Client: The target is protein LpdD from Lactiplantibacillus plantarum: MATFTTEQAGYQMQAILQVIGYDLLIVVTGGTNPHIGDVTTLTASTVPETVKFPSHDGRFHKDNFISERMAKRIQRYLAGSCTITAGIHVNQITKAQIAAAAPMTDDLSRQIISWLQAHPVQAEKPEYYGQDEQPR

The starting antibody Fv is: VH: EVQLVQSGAEVKKPGESLKISCKGSGYNFLVRRIGWVRQMPGKGLEWMGDIFAYYGDAYYSEKFKVQVTISADKSISTAYLQWSSLKASDTAMYYCARIDYGYGGSLRYWGQGTLVTVSS VL: DIVMTQTPLSLSVTPGQPASISCRSSQSPVASYGKSSRHWYLQKPGQSPQLLIYEDSKRAEGVPDRFSGSGSGTDFTLKISRVEAEDVGVYYCMQYRNALFTFGQGTKVEIK

Backbone model:
Amino acid sequence: MATFTTEQAGYQMQAILQVIGYDLLIVVTGGTNPHIGDVTTLTASTVPETVKFPSHDGRFHKDNFISERMAKRIQRYLAGSCTITAGIHVNQITKAQIAAAAPMTDDLSRQIISWLQAHPVQAEKPEYYGQDEQPR
Amino acid sequence: EVQLVQSGAEVKKPGESLKISCKGSGYNFLVRRIGWVRQMPGKGLEWMGDIFAYYGDAYYSEKFKVQVTISADKSISTAYLQWSSLKASDTAMYYCARIDYGYGGSLRYWGQGTLVTVSS
Amino acid sequence: DIVMTQTPLSLSVTPGQPASISCRSSQSPVASYGKSSRHWYLQKPGQSPQLLIYEDSKRAEGVPDRFSGSGSGTDFTLKISRVEAEDVGVYYCMQYRNALFTFGQGTKVEIK
């Protein structure tokens, strides 16, 4: 398990990476009230899919922007499935803080990619159907 | 039934622009990357870059990053390789190939190739 | 950068005799997070390359069983148990690692 951080415009985002075999679980949080606002799922060869959770207080949520942006940047490096959750809340968020979300997400994505490229996996390779194959 | 069909041979002069195409059929074009491979006369194979049609963004090898543009039109299942200003050294055969991550990132399906000749 | 070195670069074979082509990667065999996969292609005269062997040892559809592959460490090898006239062409190794595609220089196989 690894943790990455980025900070701009007076707030921090954090990504926690858990590697499960070749699969990834990534949890992105930020600001004062971390939560789970959405889930994005993908593999190297599937179109990412997002499920958003309803806001409890009706506030505007852009968590899917973060998880979807990260998905796009890391996708070509995936060896298995990937799940990304995002939940960022900043009290009285400013325009500068909203604008910082994109470069902050890109910074976290770069750190994750660098970490994946530097950390070997020693697991035995299982025999699976290919992504285009079906059980007979 | 998977097929990659490339545009025909081109004879060009230095300084001219060119856009060659690779049309995919028999699979969901949006969810597979198409790579481009150069083969200079009498030489080996060189990977140039690839594109994921869903996002429309391209990834390039460092050697080709500023020399070519890779693009796609997902409405017609077609990837493109283009030059803004051809050089004689661009004379080569150009292949497209589908990247199959379920097959270890192998290039399982190849286009027939497009010969580009650049001469004065 | 990864360099793939093929040996030999040229091979002249009597029909019916075995042939062996080696490929060496400049990178450590211990893969990073992603999978490190190694493949072989044949380009027959006047044709597009075709996949022969993927993931070290798996034969592509329609490839005769006289073709076999193996890999150990930074090295992987293509063997043809009995070379036939239709096997002439240029053989390329390729490695897919860390989202990068790297070809060897090619080995030209000819019949004596």

Consultant: Every structure and verdict here comes from prediction, with nothing measured.

Client: Numbering sequentially along the heavy (HC) and light (LC) chains, what comes of phenylalanine in place of HC Tyr55, serine in place of LC Ala31 and valine in place of LC Ala99?

Consultant: The trio is predicted to destabilize the complex. In the parent, the best design so far, HC Tyr55 rests on target Pro48 and Lys72, and LC Ala99 on Arg76 and Tyr77. The variant cannot be placed reliably, leaving the cause unclear.

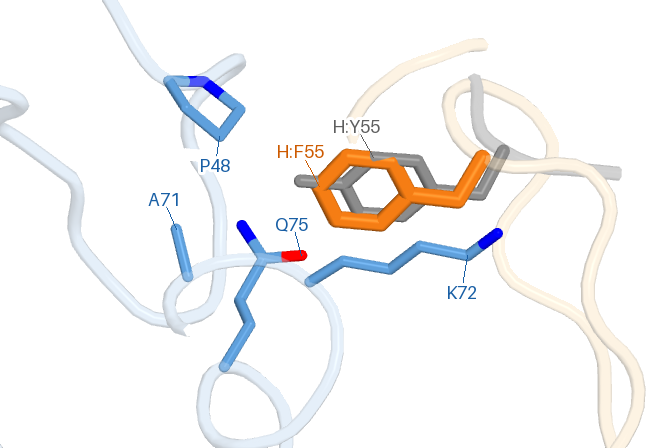
Phenylalanine in place of HC Tyr55 near target Pro48 and Lys72, with the old side chain gray, the new orange and the target's residues blue. The close-ups each come from a single predicted structure, whose polar contacts are dashed; a bond that most other predictions lack is treated as absent in the text.

Client: And tyrosine in place of HC Arg33, serine in place of HC Phe52 and threonine in place of LC Ser36?

Consultant: This variant is less likely to bind, by the model. HC Arg33 sits against the target's like-charged Arg76, HC Phe52 covers Gln75, and LC Ser36 has no lasting partner. Without a trustworthy new structure, no single change can be blamed.

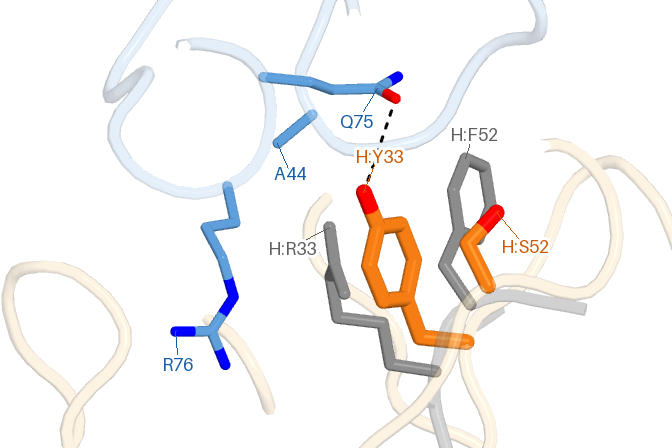
Tyrosine in place of HC Arg33 and serine in place of HC Phe52, near target Gln75 and Arg76.

Client: What about glutamate in place of HC Arg32, asparagine in place of HC Gly102 and serine in place of LC Tyr33?

Consultant: They are predicted to diminish binding. HC Arg32 forms a salt bridge with target Asp132, while LC Tyr33 nestles among Tyr22, Leu24, Ala79 and Leu116. Serine probably cannot fill that hydrophobic site, though the new arrangement is uncertain.

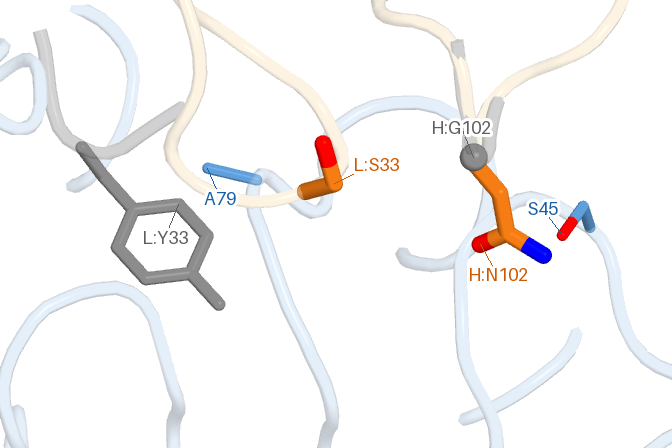
Serine in place of LC Tyr33 and asparagine in place of HC Gly102, with target Ser45 and Ala79 and the old binder overlaid.

Client: How about tyrosine in place of HC Arg33, phenylalanine in place of HC Tyr55 and aspartate in place of HC Gly102?

Consultant: The modelled interface improves, and this becomes the parent. HC Tyr33 lies against target Arg76 without arginine's likely repulsion and hydrogen-bonds to Gln75. HC Phe55 keeps Pro48 and Lys72 as partners and adds Gln75. Where glycine made little contact, HC Asp102 meets target Ala44 and hydrogen-bonds to Ser45. The first two changes also appear in losing trials, so the combination seems to matter.

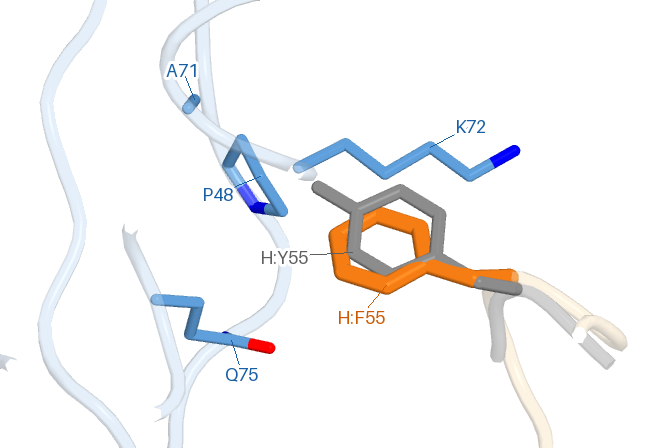
Phenylalanine in place of HC Tyr55, beside target Pro48, Lys72 and Gln75.

Client: What of serine in place of HC Phe52, alanine in place of HC Ser106 and valine in place of LC Ala99?

Consultant: Together they are predicted to stabilize the complex, and all carry forward. LC Val99 reaches target Arg76 as well as Tyr77, plausibly through its extra bulk. HC Ser52 gives up the ring's packing on Gln75, and HC position 106 remains unengaged. The serine and valine each lost in other company, so neither is a sure gain alone.

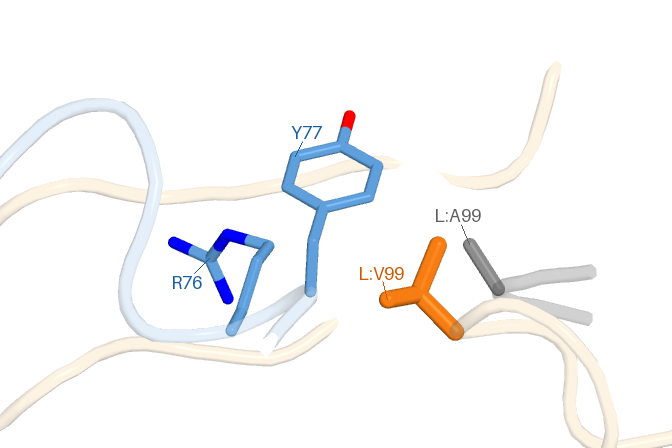
Valine in place of LC Ala99 by target Arg76 and Tyr77, with the old binder overlaid.

Client: Suppose the HC takes tryptophan in place of Tyr33, tyrosine in place of Phe55, methionine in place of Asp57 and alanine in place of Tyr101?

Consultant: The modelled interface deteriorates sharply. Tryptophan loses the hydrogen bond to target Gln75, and neutral methionine forfeits the salt bridge to Arg76. HC Tyr55 holds only Lys72, and alanine merely brushes Ala44. These losses probably add up.

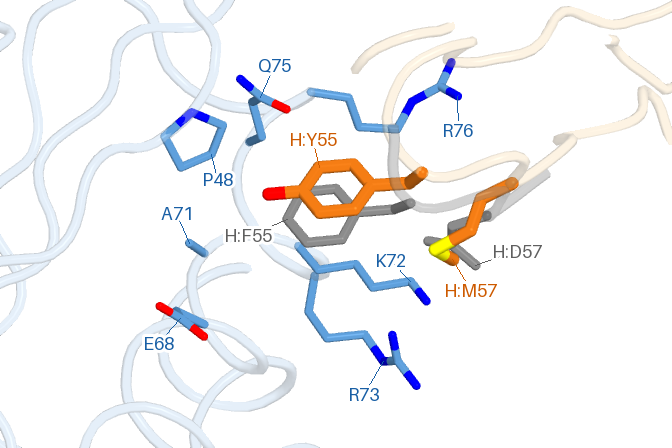
Tyrosine in place of HC Phe55 and methionine in place of HC Asp57, near target Pro48, Lys72 and Arg76.

Client: And lysine in place of HC Tyr103, alanine in place of HC Gly105 and serine in place of LC Ala31?

Consultant: Predicted binding is essentially unchanged, so the parent stays. All three positions had little or no contact. Now HC Lys103 pairs with target Glu133 and LC Ser31 hydrogen-bonds to the Gln117 backbone, but packing lost on Ala44, Ala71 and Gln75 may offset that.

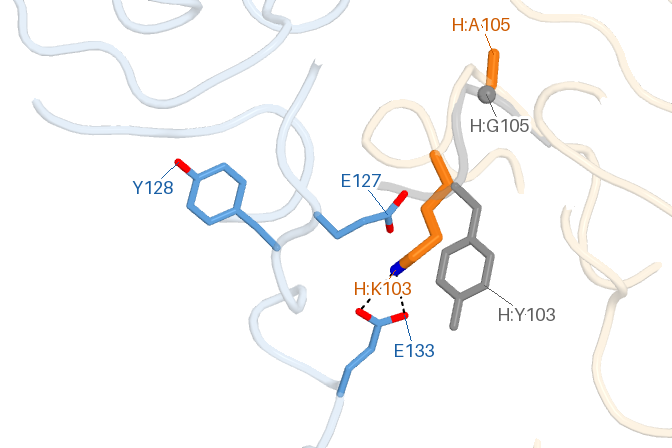
Lysine in place of HC Tyr103 and alanine in place of HC Gly105, near target Glu127 and Glu133, with the old binder overlaid.

Client: What about arginine in place of both HC Tyr33 and LC Tyr33, tyrosine in place of LC Lys35 and alanine in place of LC Val99?

Consultant: By the model, this design is far less likely to bind. No dependable structure emerges, but the parent suggests reasons: one arginine returns positive charge beside target Arg76, and the other brings charge to the hydrophobic site around Leu24 and Leu116.

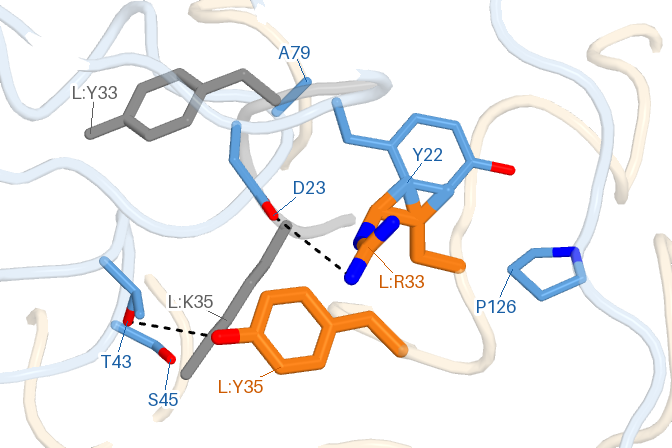
Arginine in place of LC Tyr33 and tyrosine in place of LC Lys35, near target Tyr22 and Ala79, with the old binder overlaid.

Client: How about isoleucine in place of HC Ala58 and, on the LC, glutamate in place of Ala31, leucine in place of Arg97 and glycine in place of Val99?

Consultant: The set is predicted to diminish binding. Valine leaned on target Arg76 and Tyr77, whereas glycine only grazes Tyr77. The other three positions make little or no contact before or after, so the missing valine is the likeliest cause.

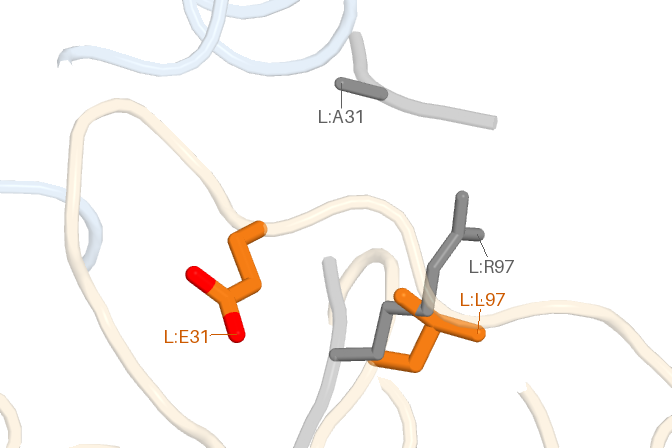
Glutamate in place of LC Ala31 and leucine in place of LC Arg97, with the old binder overlaid and no target residue nearby.

Client: On the HC, what of glutamate in place of Asp50, tryptophan in place of Phe55 and glutamate in place of Tyr59?

Consultant: The modelled interface is about as good as before, and the parent stays. HC Glu50 preserves the salt bridge to target Arg76, and HC Trp55 covers much the same patch while hydrogen-bonding to Gln75. HC Glu59 loses tyrosine's packing on Arg76, perhaps cancelling any gain.

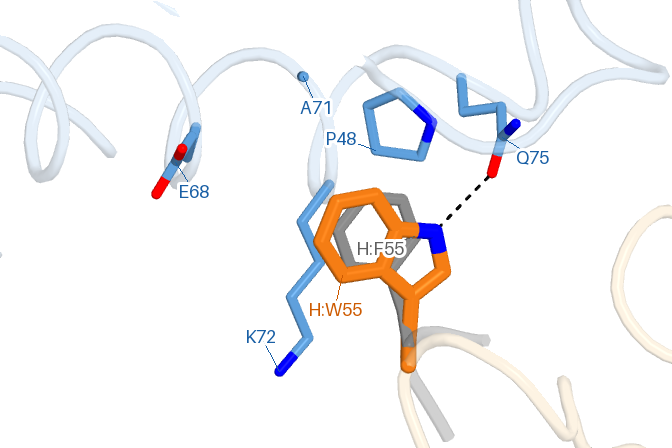
Tryptophan in place of HC Phe55, by target Pro48, Ala71, Lys72 and Gln75.

Client: And arginine in place of HC Tyr33, tyrosine in place of HC Phe55 and tyrosine in place of LC Lys35?

Consultant: These are predicted to destabilize the complex severely. The binder's placement is unreliable, even with LC Tyr33 intact. LC Lys35 only skimmed target Ala79, so suspicion falls more on the HC reversions, especially the positive charge beside Arg76.

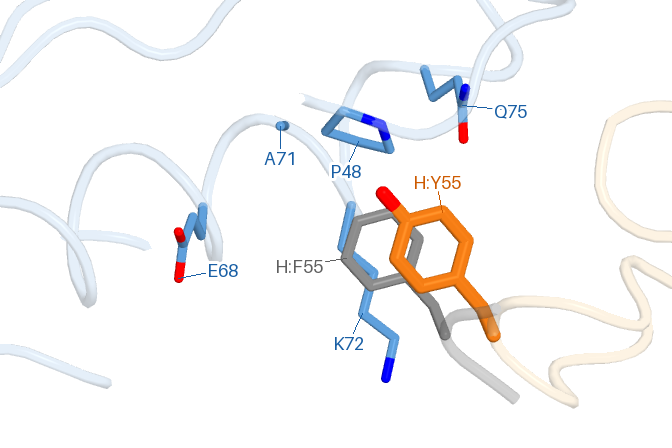
Tyrosine in place of HC Phe55, near target Pro48, Lys72 and Gln75.

Client: What about aspartate in place of HC Arg108 and, on the LC, serine in place of Ala31, valine in place of Gly34 and threonine in place of Ser36?

Consultant: This combination is predicted to boost binding and becomes the parent. Glycine scarcely reached target Ala79, but LC Val34 settles against Tyr77, Leu116 and Gln117. That added packing is the most plausible reason, since the other three hardly engage the target. HC Asp102 also regains a hydrogen bond to Ser45.

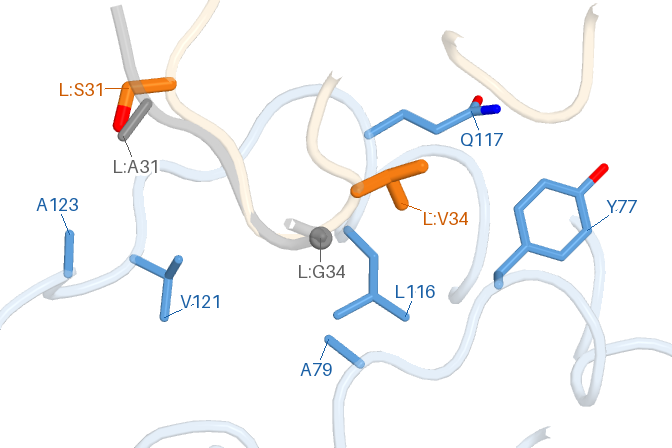
Valine in place of LC Gly34 and serine in place of LC Ala31, near target Tyr77, Leu116 and Gln117.

Client: Suppose the HC takes asparagine in place of Asp100, lysine in place of Tyr103 and alanine in place of Gly105?

Consultant: The design is more likely to bind, by the model, and all three are kept. None has a persistent target partner before or after, so direct contacts do not explain it. Elsewhere, HC Arg32 gains a hydrogen bond to target Ser45, and LC Tyr33 a backbone bond to Leu116, hinting at an indirect effect.

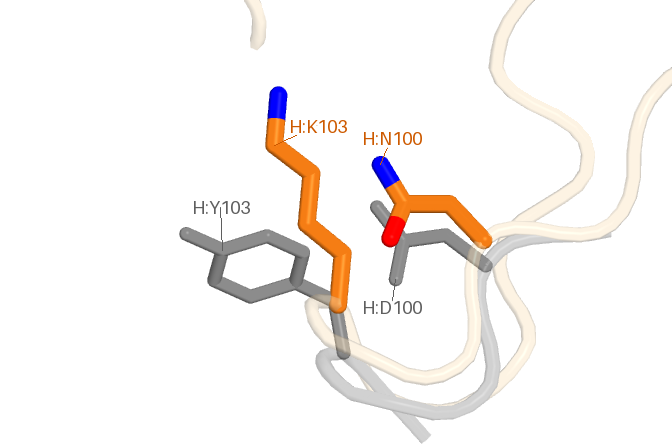
Lysine in place of HC Tyr103 and asparagine in place of HC Asp100, with no target residue close enough to draw.

Client: And on the HC, alanine in place of Ser52, tryptophan in place of Asp57, glutamine in place of Tyr101 and histidine in place of Asp102?

Consultant: The modelled interface deteriorates badly. Tryptophan touches target Lys72 and Arg73 but cannot replace aspartate's salt bridges to Arg73 and Arg76. Glutamine drops tyrosine's contact with Arg76, while histidine keeps the Ser45 bond and alanine stays peripheral. A weaker grip on those arginines probably dominates.

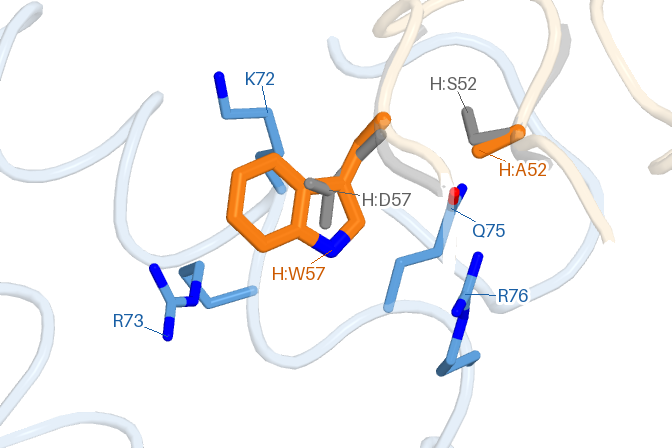
Tryptophan in place of HC Asp57 and alanine in place of HC Ser52, near target Lys72, Arg73 and Arg76.

Client: Which design comes out best?

Consultant: The one from the thirteenth trial, which by the model is far more likely to bind than the start: VH: EVQLVQSGAEVKKPGESLKISCKGSGYNFLVRYIGWVRQMPGKGLEWMGDISAYFGDAYYSEKFKVQVTISADKSISTAYLQWSSLKASDTAMYYCARINYDKGAALDYWGQGTLVTVSS VL: DIVMTQTPLSLSVTPGQPASISCRSSQSPVSSYVKTSRHWYLQKPGQSPQLLIYEDSKRAEGVPDRFSGSGSGTDFTLKISRVEAEDVGVYYCMQYRNVLFTFGQGTKVEIK

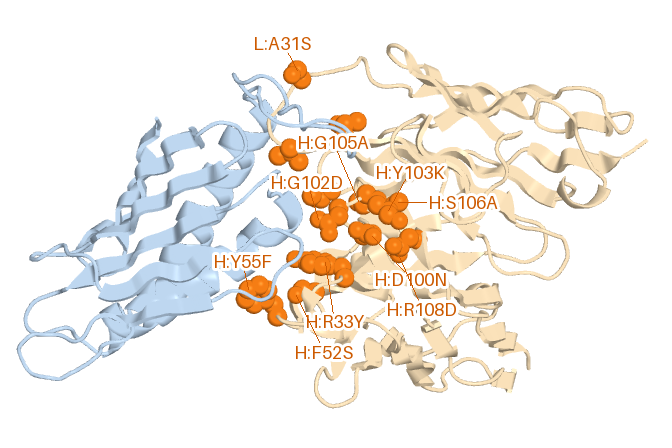
The whole final complex, with the target pale blue, the binder pale orange and side chains differing from the start as orange spheres.

Client: So what does this target want?

Consultant: The predictions favor acidic and aromatic side chains around its basic stretch from Lys72 to Arg76. HC Asp50 and Asp57 supply salt bridges, HC Tyr33, Tyr59 and Tyr101 surround target Arg76, and HC Phe55 covers Pro48 and Ala71. HC Arg32 and Asp102 add hydrogen bonds to target Ser45.

On the LC, they favor Tyr33 in the hydrophobic site by target Leu24 and Leu116, with valines at 34 and 99 against target Tyr77. They disfavor designs that restore arginine at HC 33, remove the acid at HC 57, or put small or charged residues at LC 33. Because the changes come in groups, each single-position preference remains an inference.